Shaping a minibinder for an actinomycete phosphoesterase

An arginine on a strand is the landmark of this site on a phosphoesterase from Actinomycetes, lying among leucines, threonines and a glutamine. The binder is a helical protein of 85 residues. All structures and outcomes here are computed, and none has been measured.

Target sequence: MTELIVNGAAEQGLTGWLVVAGAPVVLRYDTGQGYPGPGDPGPAQRGSSFFGGGDTPLSTLRQSVTLPRRSSQFAVSAWLGGYAAQQDGARLSVEFLDAGGTPRGLVVLGPVTAEERSSRTSLLERSARGTVPPGSRTAVVTLQLTRSGGGTSNDGYADNISFTVGGR

Starting binder: EEKFEEFEERMRELLRELVRMYGGEAEEDYEELEKLMEEKKYDEEFKEAFYRFLAKIYMNVTDPEDVFYLMRETDRLFEELFRRR

Folding the sequences together gives this model.
């Protein structure tokens, strides 16, 4: 299985990601101020940083990746989360496209709800595996971070985004 | 080439349909967007209201096919309104 996502762990700022909407940010686990910390539920190998929604109601990051020849299997995973009892969240989407840009398959991870997090500031893992749809040439990976309610902070969080392919 | 007035009407139709399908909490933001469109105010205030509207719509979307439909349509609208630079 080959990793196709560049900078899925937010360790290089937003490098590799196109900002499609809003103003997503990269935050550190040592920020404090209620943000996820090293002791909160989250990836065991979380590094120093994670993606956050900034101060816009919708913040969106995107990567398009070319699938290697003979890619037949995929695995996608991400750690997705939020703050306390707020419904702010993160959703990861993958769209498989053929050479003409026609959709061949869809995968959606999340969002992780406040209930699923037991109203605790945390990131939880979501994943999917499957067969790369025949004819696929690219995959478009989109991270959406959404603010719920009337505050200013978009506390959708994501880390360790991975999209791997393999096959014969 | 599409005149801006025709684009505005297509946008209104799409936004109304999104409220109809996924509704609820987004209706108030739709009314704000409609007022701004009547005033031809496509500035940061419109952009902020548009993001609030979309965030509420996306919170009610569960079908993966609908998620991708919304992403494609809103990307197109945003590009035409703000011409990414």
């Amino acid at each position: 299985m080959t990793e196709l996502i560049v900078n899925g762990a937010a360790e290089q700022g937003l490098t590799g990601w196109l900002v499609v909407a809003g103003a997503p940010v990269v935050l550190r686990y040592d920020t404090g101020q209620g943000y996820p910390g090293p002791g909160d539920p989250g990836p065991a190998q979380r590094g120093s940083s994670f993606f956050g929604g900034g101060d816009t109601p919708l913040s969106t990051l995107r990567q398009s990746v070319t699938l290697p020849r003979r890619s037949s299997q995929f695995a996608v995973s991400a750690w997705l989360g939020g703050y306390a009892a707020q419904q702010d969240g993160a959703r990861l989407s993958v769209e498989f496209l053929d050479a003409g840009g026609t959709p061949r398959g869809l995968v959606v991870l999340g969002p992780v709800t406040a209930e699923e997090r037991s109203s605790r500031t945390s990131l939880l893992e979501r994943s999917a595996r499957g067969t790369v749809p025949p004819g696929s040439r690219t995959a478009v990976v989109t991270l959406q971070l959404t603010r719920s309610g009337g505050g200013t902070s978009n506390d959708g969080y994501a880390d360790n985004i991975s999209f791997t392919v393999g096959g014969r | 080439e599409e005149k801006f007035e025709e684009f505005e009407e297509r946008m209104r139709e799409l936004l109304r349909e999104l409220v109809r399908m996924y509704g609820g909490e987004a209706e108030e933001d739709y009314e704000e967007l409609e007022k701004l469109m009547e005033e031809k105010k496509y500035d940061e205030e419109f952009k902020e209201a548009f993001y609030r509207f979309l965030a509420k719509i996306y919170m009610n979307v569960t079908d993966p096919e609908d998620v991708f439909y919304l992403m494609r349509e809103t990307d197109r609208l945003f590009e035409e309104l703000f011409r990414r630079r």

The binder meets the target through helices 3 and 4 and the loop between them. Each round mutates the running best, initially the starting binder.

Q: Would you expect F68H/R72N to loosen the binder's hold?

A: Yes, the predicted hold is far looser. On helix 4, H68 keeps the phenylalanine's contacts with target E95 and L106 and adds a hydrogen bond to E95, but N72 loses the arginine's salt bridge to E95. This round cannot divide the blame.

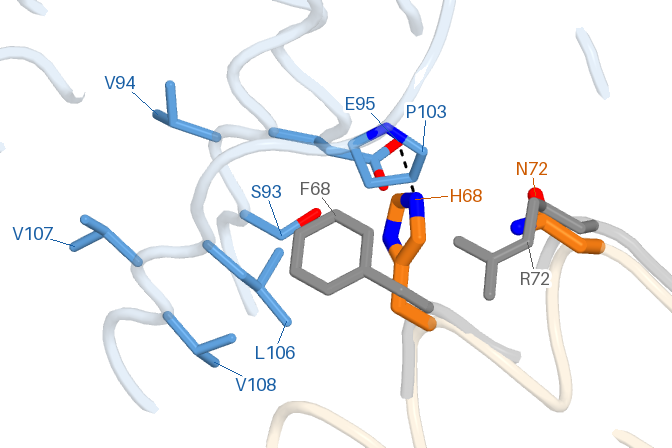
F68H/R72N near target E95 and L106, with old side chains gray, new ones orange and target residues blue. Each close-up shows one of several predicted models, with close polar atoms joined by dashes; the text goes by what most predictions agree on, which may be fewer bonds.

Q: Does E48Y improve binding, or is it a liability?

A: It improves predicted binding and joins the running best. This helix 3 position still touches target P57, while its salt bridge to target R147 becomes a hydrogen bond. An aromatic ring probably covers the proline better than glutamate does.

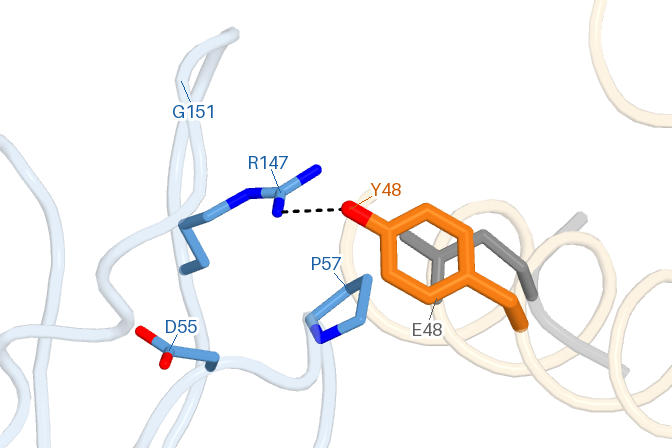
E48Y beside target P57 and R147.

Q: Is V67F/D75E expected to enhance or reduce affinity?

A: It is expected to enhance it, and both mutations carry forward. On helix 4, F67 keeps valine's contact with target R91 and also reaches Q144. E75 preserves the salt bridge to target R62 and adds contact with V20. Extra reach may help at either position.

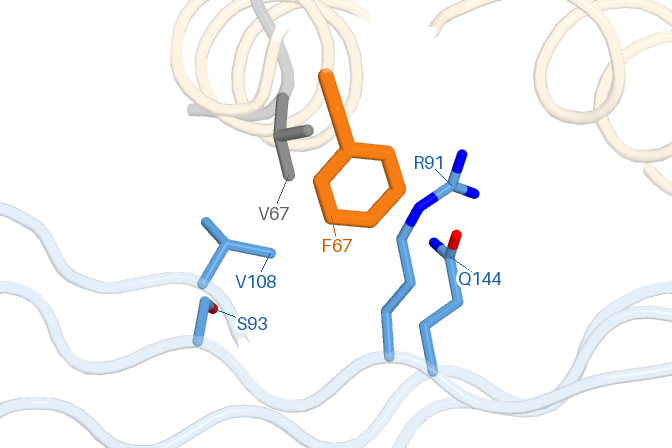
V67F beside target R91 and Q144.

Q: How should Y58K/P64I compare with the running best?

A: Predicted binding is greatly impaired. Binder Y58, on helix 3, lay against target L58 and Q144, and P64, on helix 4, against target V108. The variant has no reliable placement. Losing the ring or putting a positive charge near target R91 could be responsible, as could losing the proline.

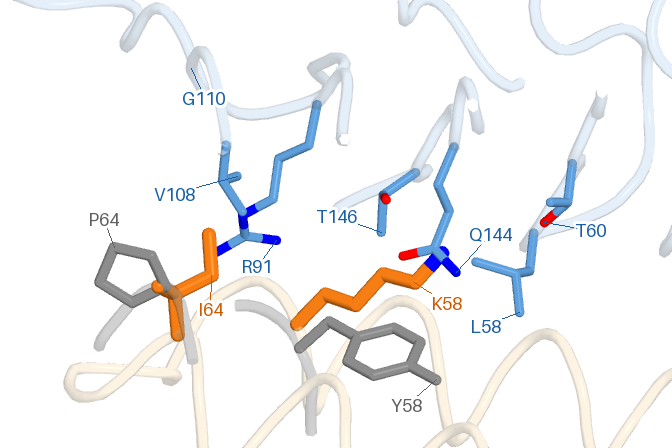
Y58K/P64I laid onto the earlier pose, near target L58, R91, V108 and Q144.

Q: Would you expect A55S/P64Q to weaken the hold?

A: No, the predicted hold is about the same, and the running best stays. S55 on helix 3 touches target P57 as alanine did. Q64 keeps contact with target V108 and adds a hydrogen bond to the G110 backbone, so proline seems replaceable here.

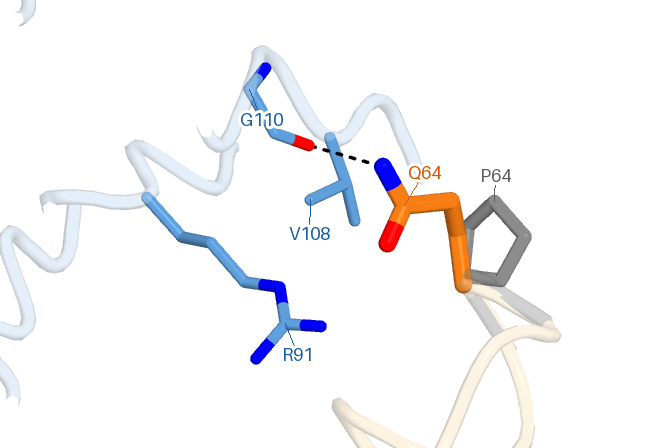
P64Q beside target V108 and G110.

Q: Is E65R a help to binding or a liability?

A: Neither; it is predicted to be neutral and is not kept. On helix 4, glutamate only grazes target L106, whereas arginine rests against it. This peripheral contact seems to count for little.

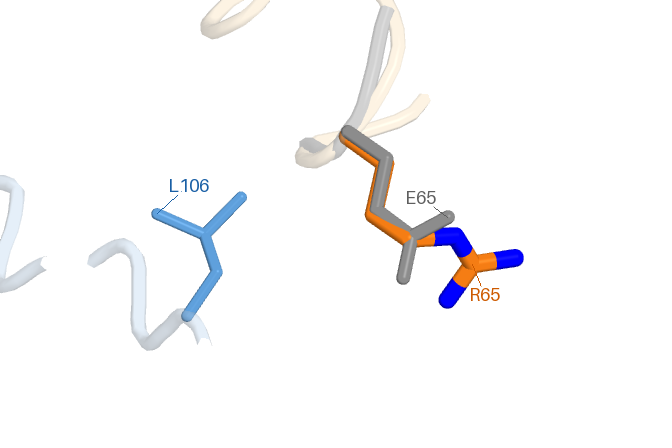
E65R beside target L106.

Q: Is L54R/R72V expected to raise or lower affinity?

A: It is expected to lower it sharply. L54 on helix 3 lay against target L58, while binder R72 touched target R62 and paired with E95. No dependable complex emerges, and either a charge in the hydrophobic contact or valine's poor fit to a helix could contribute.

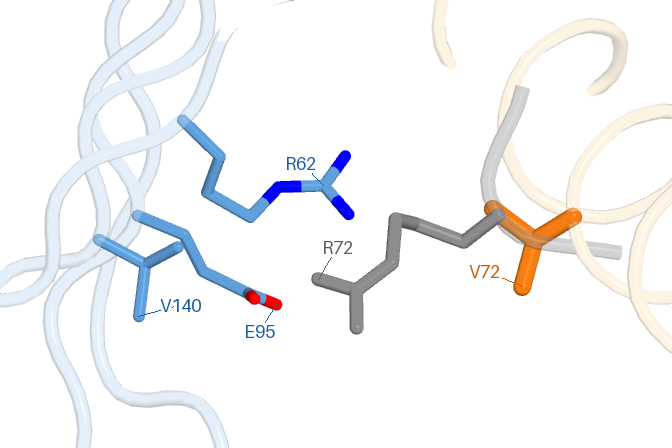
R72V laid onto the earlier pose, near target R62 and E95.

Q: What is the expected outcome of L54K alone?

A: Binding is likely to be far poorer, with no settled pose. Replacing the leucine that touches target L58 with a charged residue is enough by itself, suggesting that this spot needs a hydrophobic side chain and that L54R could explain the previous round.

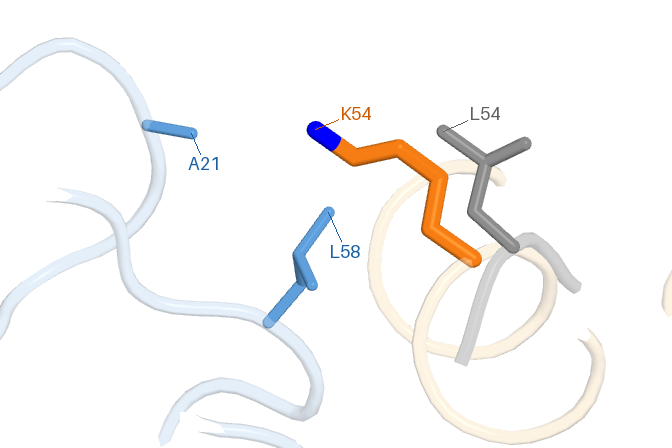
L54K laid onto the earlier pose, near target A21 and L58.

Q: Would Y48Q/F68W loosen the binder's grip?

A: Yes, the modelled grip loosens greatly. Q48 merely brushes target T56 and P57 and lacks tyrosine's hydrogen bond to R147. W68 keeps target E95 and L106 but loses S93, so the larger ring may fit less well. Either mutation could carry the cost.

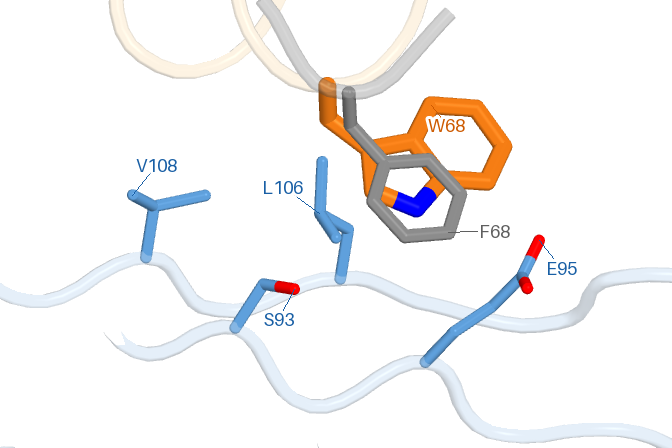
F68W among target S93, E95 and L106.

Q: Does R72T benefit binding, or harm it?

A: Neither, by prediction, and R72 stays. Threonine has no lasting target contact, giving up the salt bridge to target E95 but also ending the like-charge approach to R62. These may cancel. In hindsight, F68H looks the likelier culprit in the first round, though the background differed.

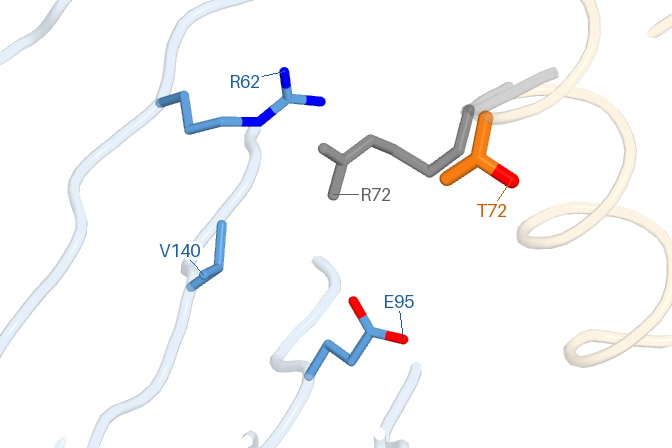
R72T near target R62 and E95.

Q: Is A55K/F67M expected to enhance affinity or reduce it?

A: A large reduction is expected, and the binder finds no convincing position. A55 sat against target P57, where lysine may be too long, and F67 lay on target R91 and Q144, where methionine offers no flat ring. Their effects cannot be separated.

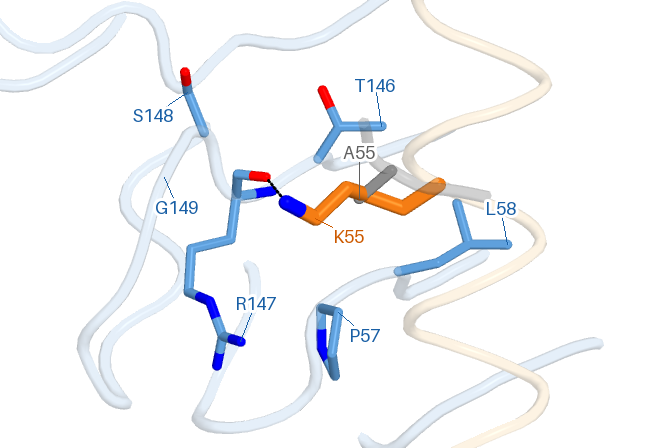
A55K near target P57, L58 and R147.

Q: How is M11L/Y58F likely to fare against the running best?

A: Predicted binding improves, and this becomes the running best. Position 11 on helix 1 has no steady target contact with either residue. F58, like tyrosine, touches target L58 and Q144 and hydrogen-bonds through its backbone to R91. The contacts do not explain the gain.

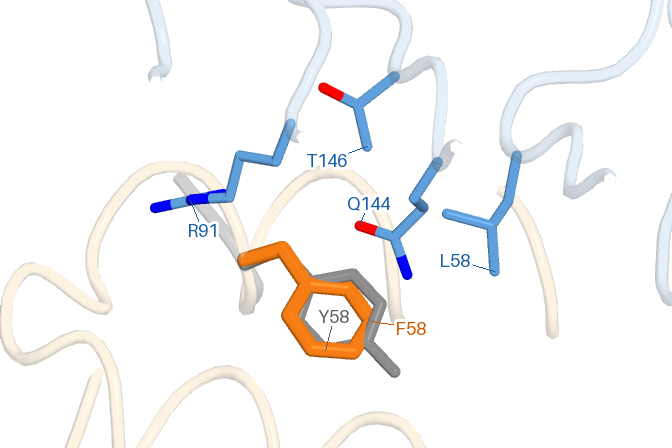
Y58F among target L58, R91 and Q144.

Q: Would you expect F58N/F67W to loosen the hold?

A: No, the predicted hold barely changes, and neither mutation is kept. N58 only skims target L58, R91 and Q144. W67 retains phenylalanine's contacts with target R91, V108 and Q144, adds S93 and hydrogen-bonds to Q144. The bigger ring may make up for the one removed.

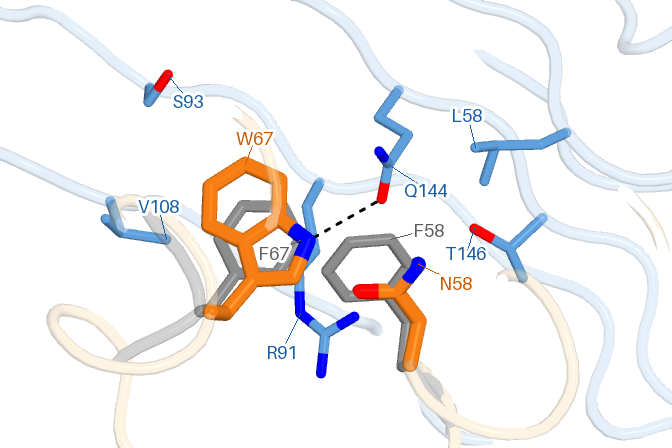
F58N/F67W among target L58, R91, S93 and Q144.

Q: Does R52E/E65R aid binding, or count against it?

A: It is a predicted liability. On helix 3, E52 still touches target P57 and turns a like-charge approach to R147 into a salt bridge, while position 65 only grazes target L106 before and after. E65R was neutral earlier, so suspicion falls on R52E despite its attractive pairing.

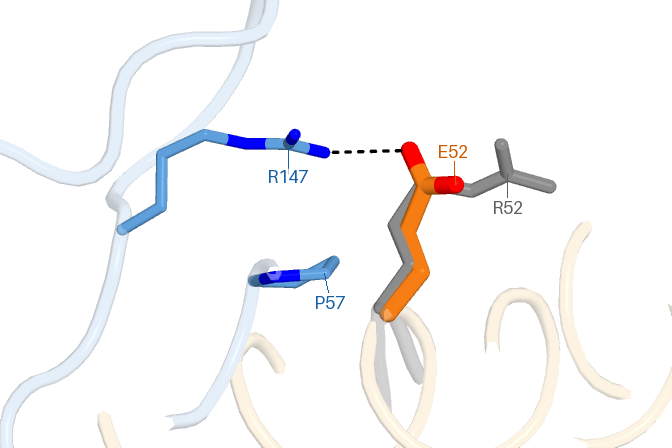
R52E beside target P57 and R147.

Q: Is R52I expected to increase or decrease affinity?

A: It is expected to decrease it. Isoleucine keeps contact with target P57 and removes the positive charge near R147. Relieving that repulsion has now twice brought no gain, and the contacts do not show why arginine is preferred.

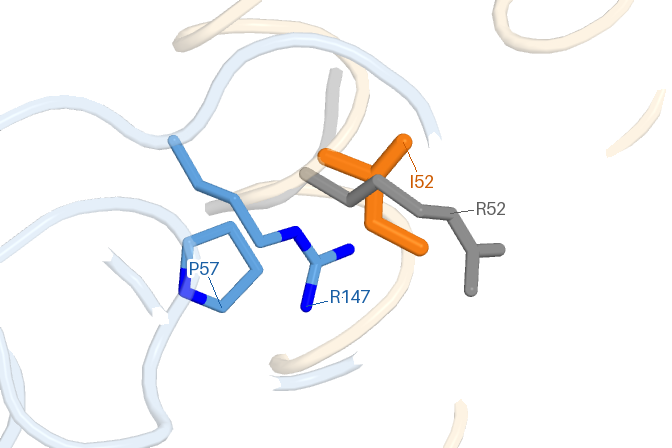
R52I beside target P57 and R147.

Q: What binding outcome is expected for F58D?

A: Binding is likely impaired. Aspartate forms a salt bridge with target R91 and hydrogen bonds to Q144 and T146, but loses the ring's contact with target L58 and the backbone bond to R91. The new bonds probably fail to repay the lost packing and the cost of shedding water from a charge.

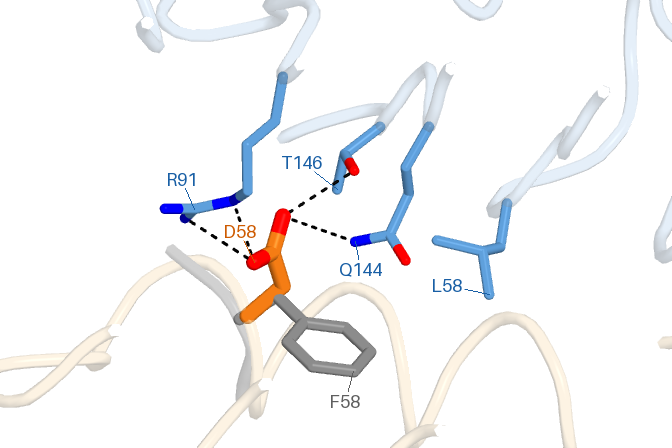
F58D among target L58, R91, Q144 and T146.

Q: Would Y48A/R72P slacken the binder's hold?

A: Yes, the predicted hold is far weaker, with no trustworthy pose. Alanine removes the ring that met target P57 and R147. Proline replaces the arginine facing target R62 and E95 and, unlike the tolerated threonine, may kink helix 4. Both could contribute.

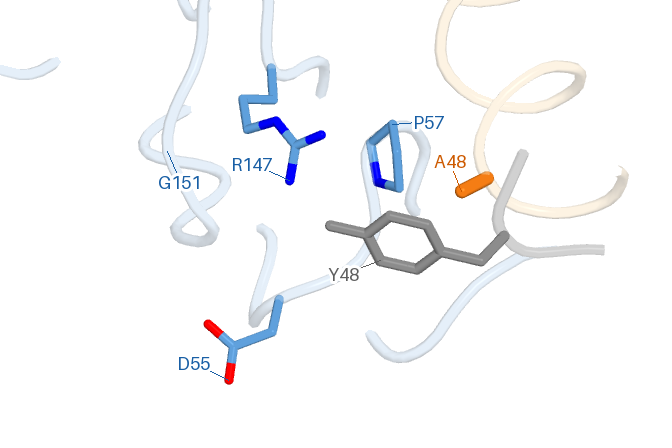
Y48A near target P57 and R147.

Q: Does V19L improve binding, or is it a liability?

A: Neither; it is modelled as neutral and is not kept. This conservative swap on helix 1 makes no steady target contact before or after.

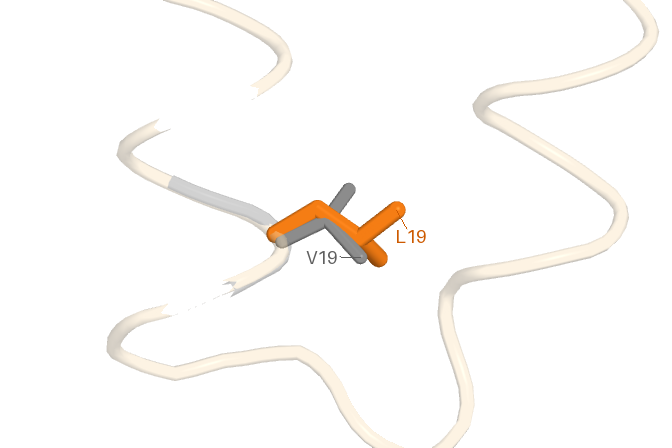
V19L, with no target residue close enough to be drawn.

The best design overall carries M11L/E48Y/Y58F/V67F/D75E. It is predicted to bind far better than the start, with a confidently modelled interface.

Final binder: EEKFEEFEERLRELLRELVRMYGGEAEEDYEELEKLMEEKKYDEEFKYAFYRFLAKIFMNVTDPEDFFYLMRETERLFEELFRRR

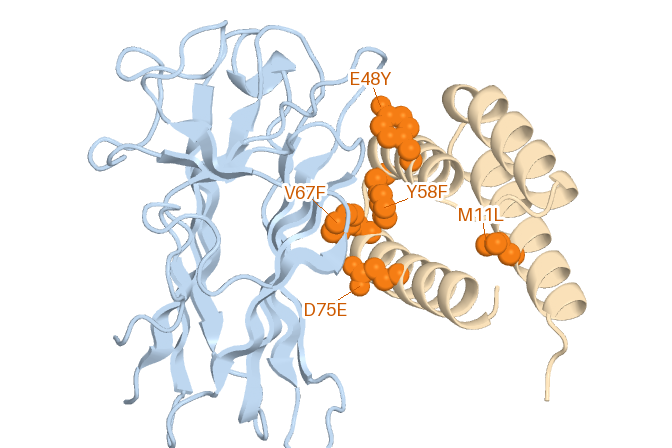
The final complex, with the target pale blue, the binder pale orange and side chains that differ from the start as orange spheres.

On helix 3, the predictions favor tyrosine at 48 against target P57 and R147, arginine at 52, leucine at 54, a small residue at 55 and phenylalanine at 58 over target L58 and Q144. Binder Y51, never varied, also covers target P57 and L58, and backbone bonds from binder 58 and 61 engage target R91.

On helix 4, they favor an aromatic ring at 67 against target R91 and Q144, phenylalanine at 68 by target E95 and L106, and an acid at 75 paired with target R62, though several of these preferences rest on paired mutations. Binder positions 64, 65 and 72 allow some variety.

The predictions argue against positive charge at binder 54, charge at 58 and, less certainly, bulk at 55 or proline within helix 4. Across this site, they favor keeping well-fitted hydrophobic and aromatic contacts over adding salt bridges.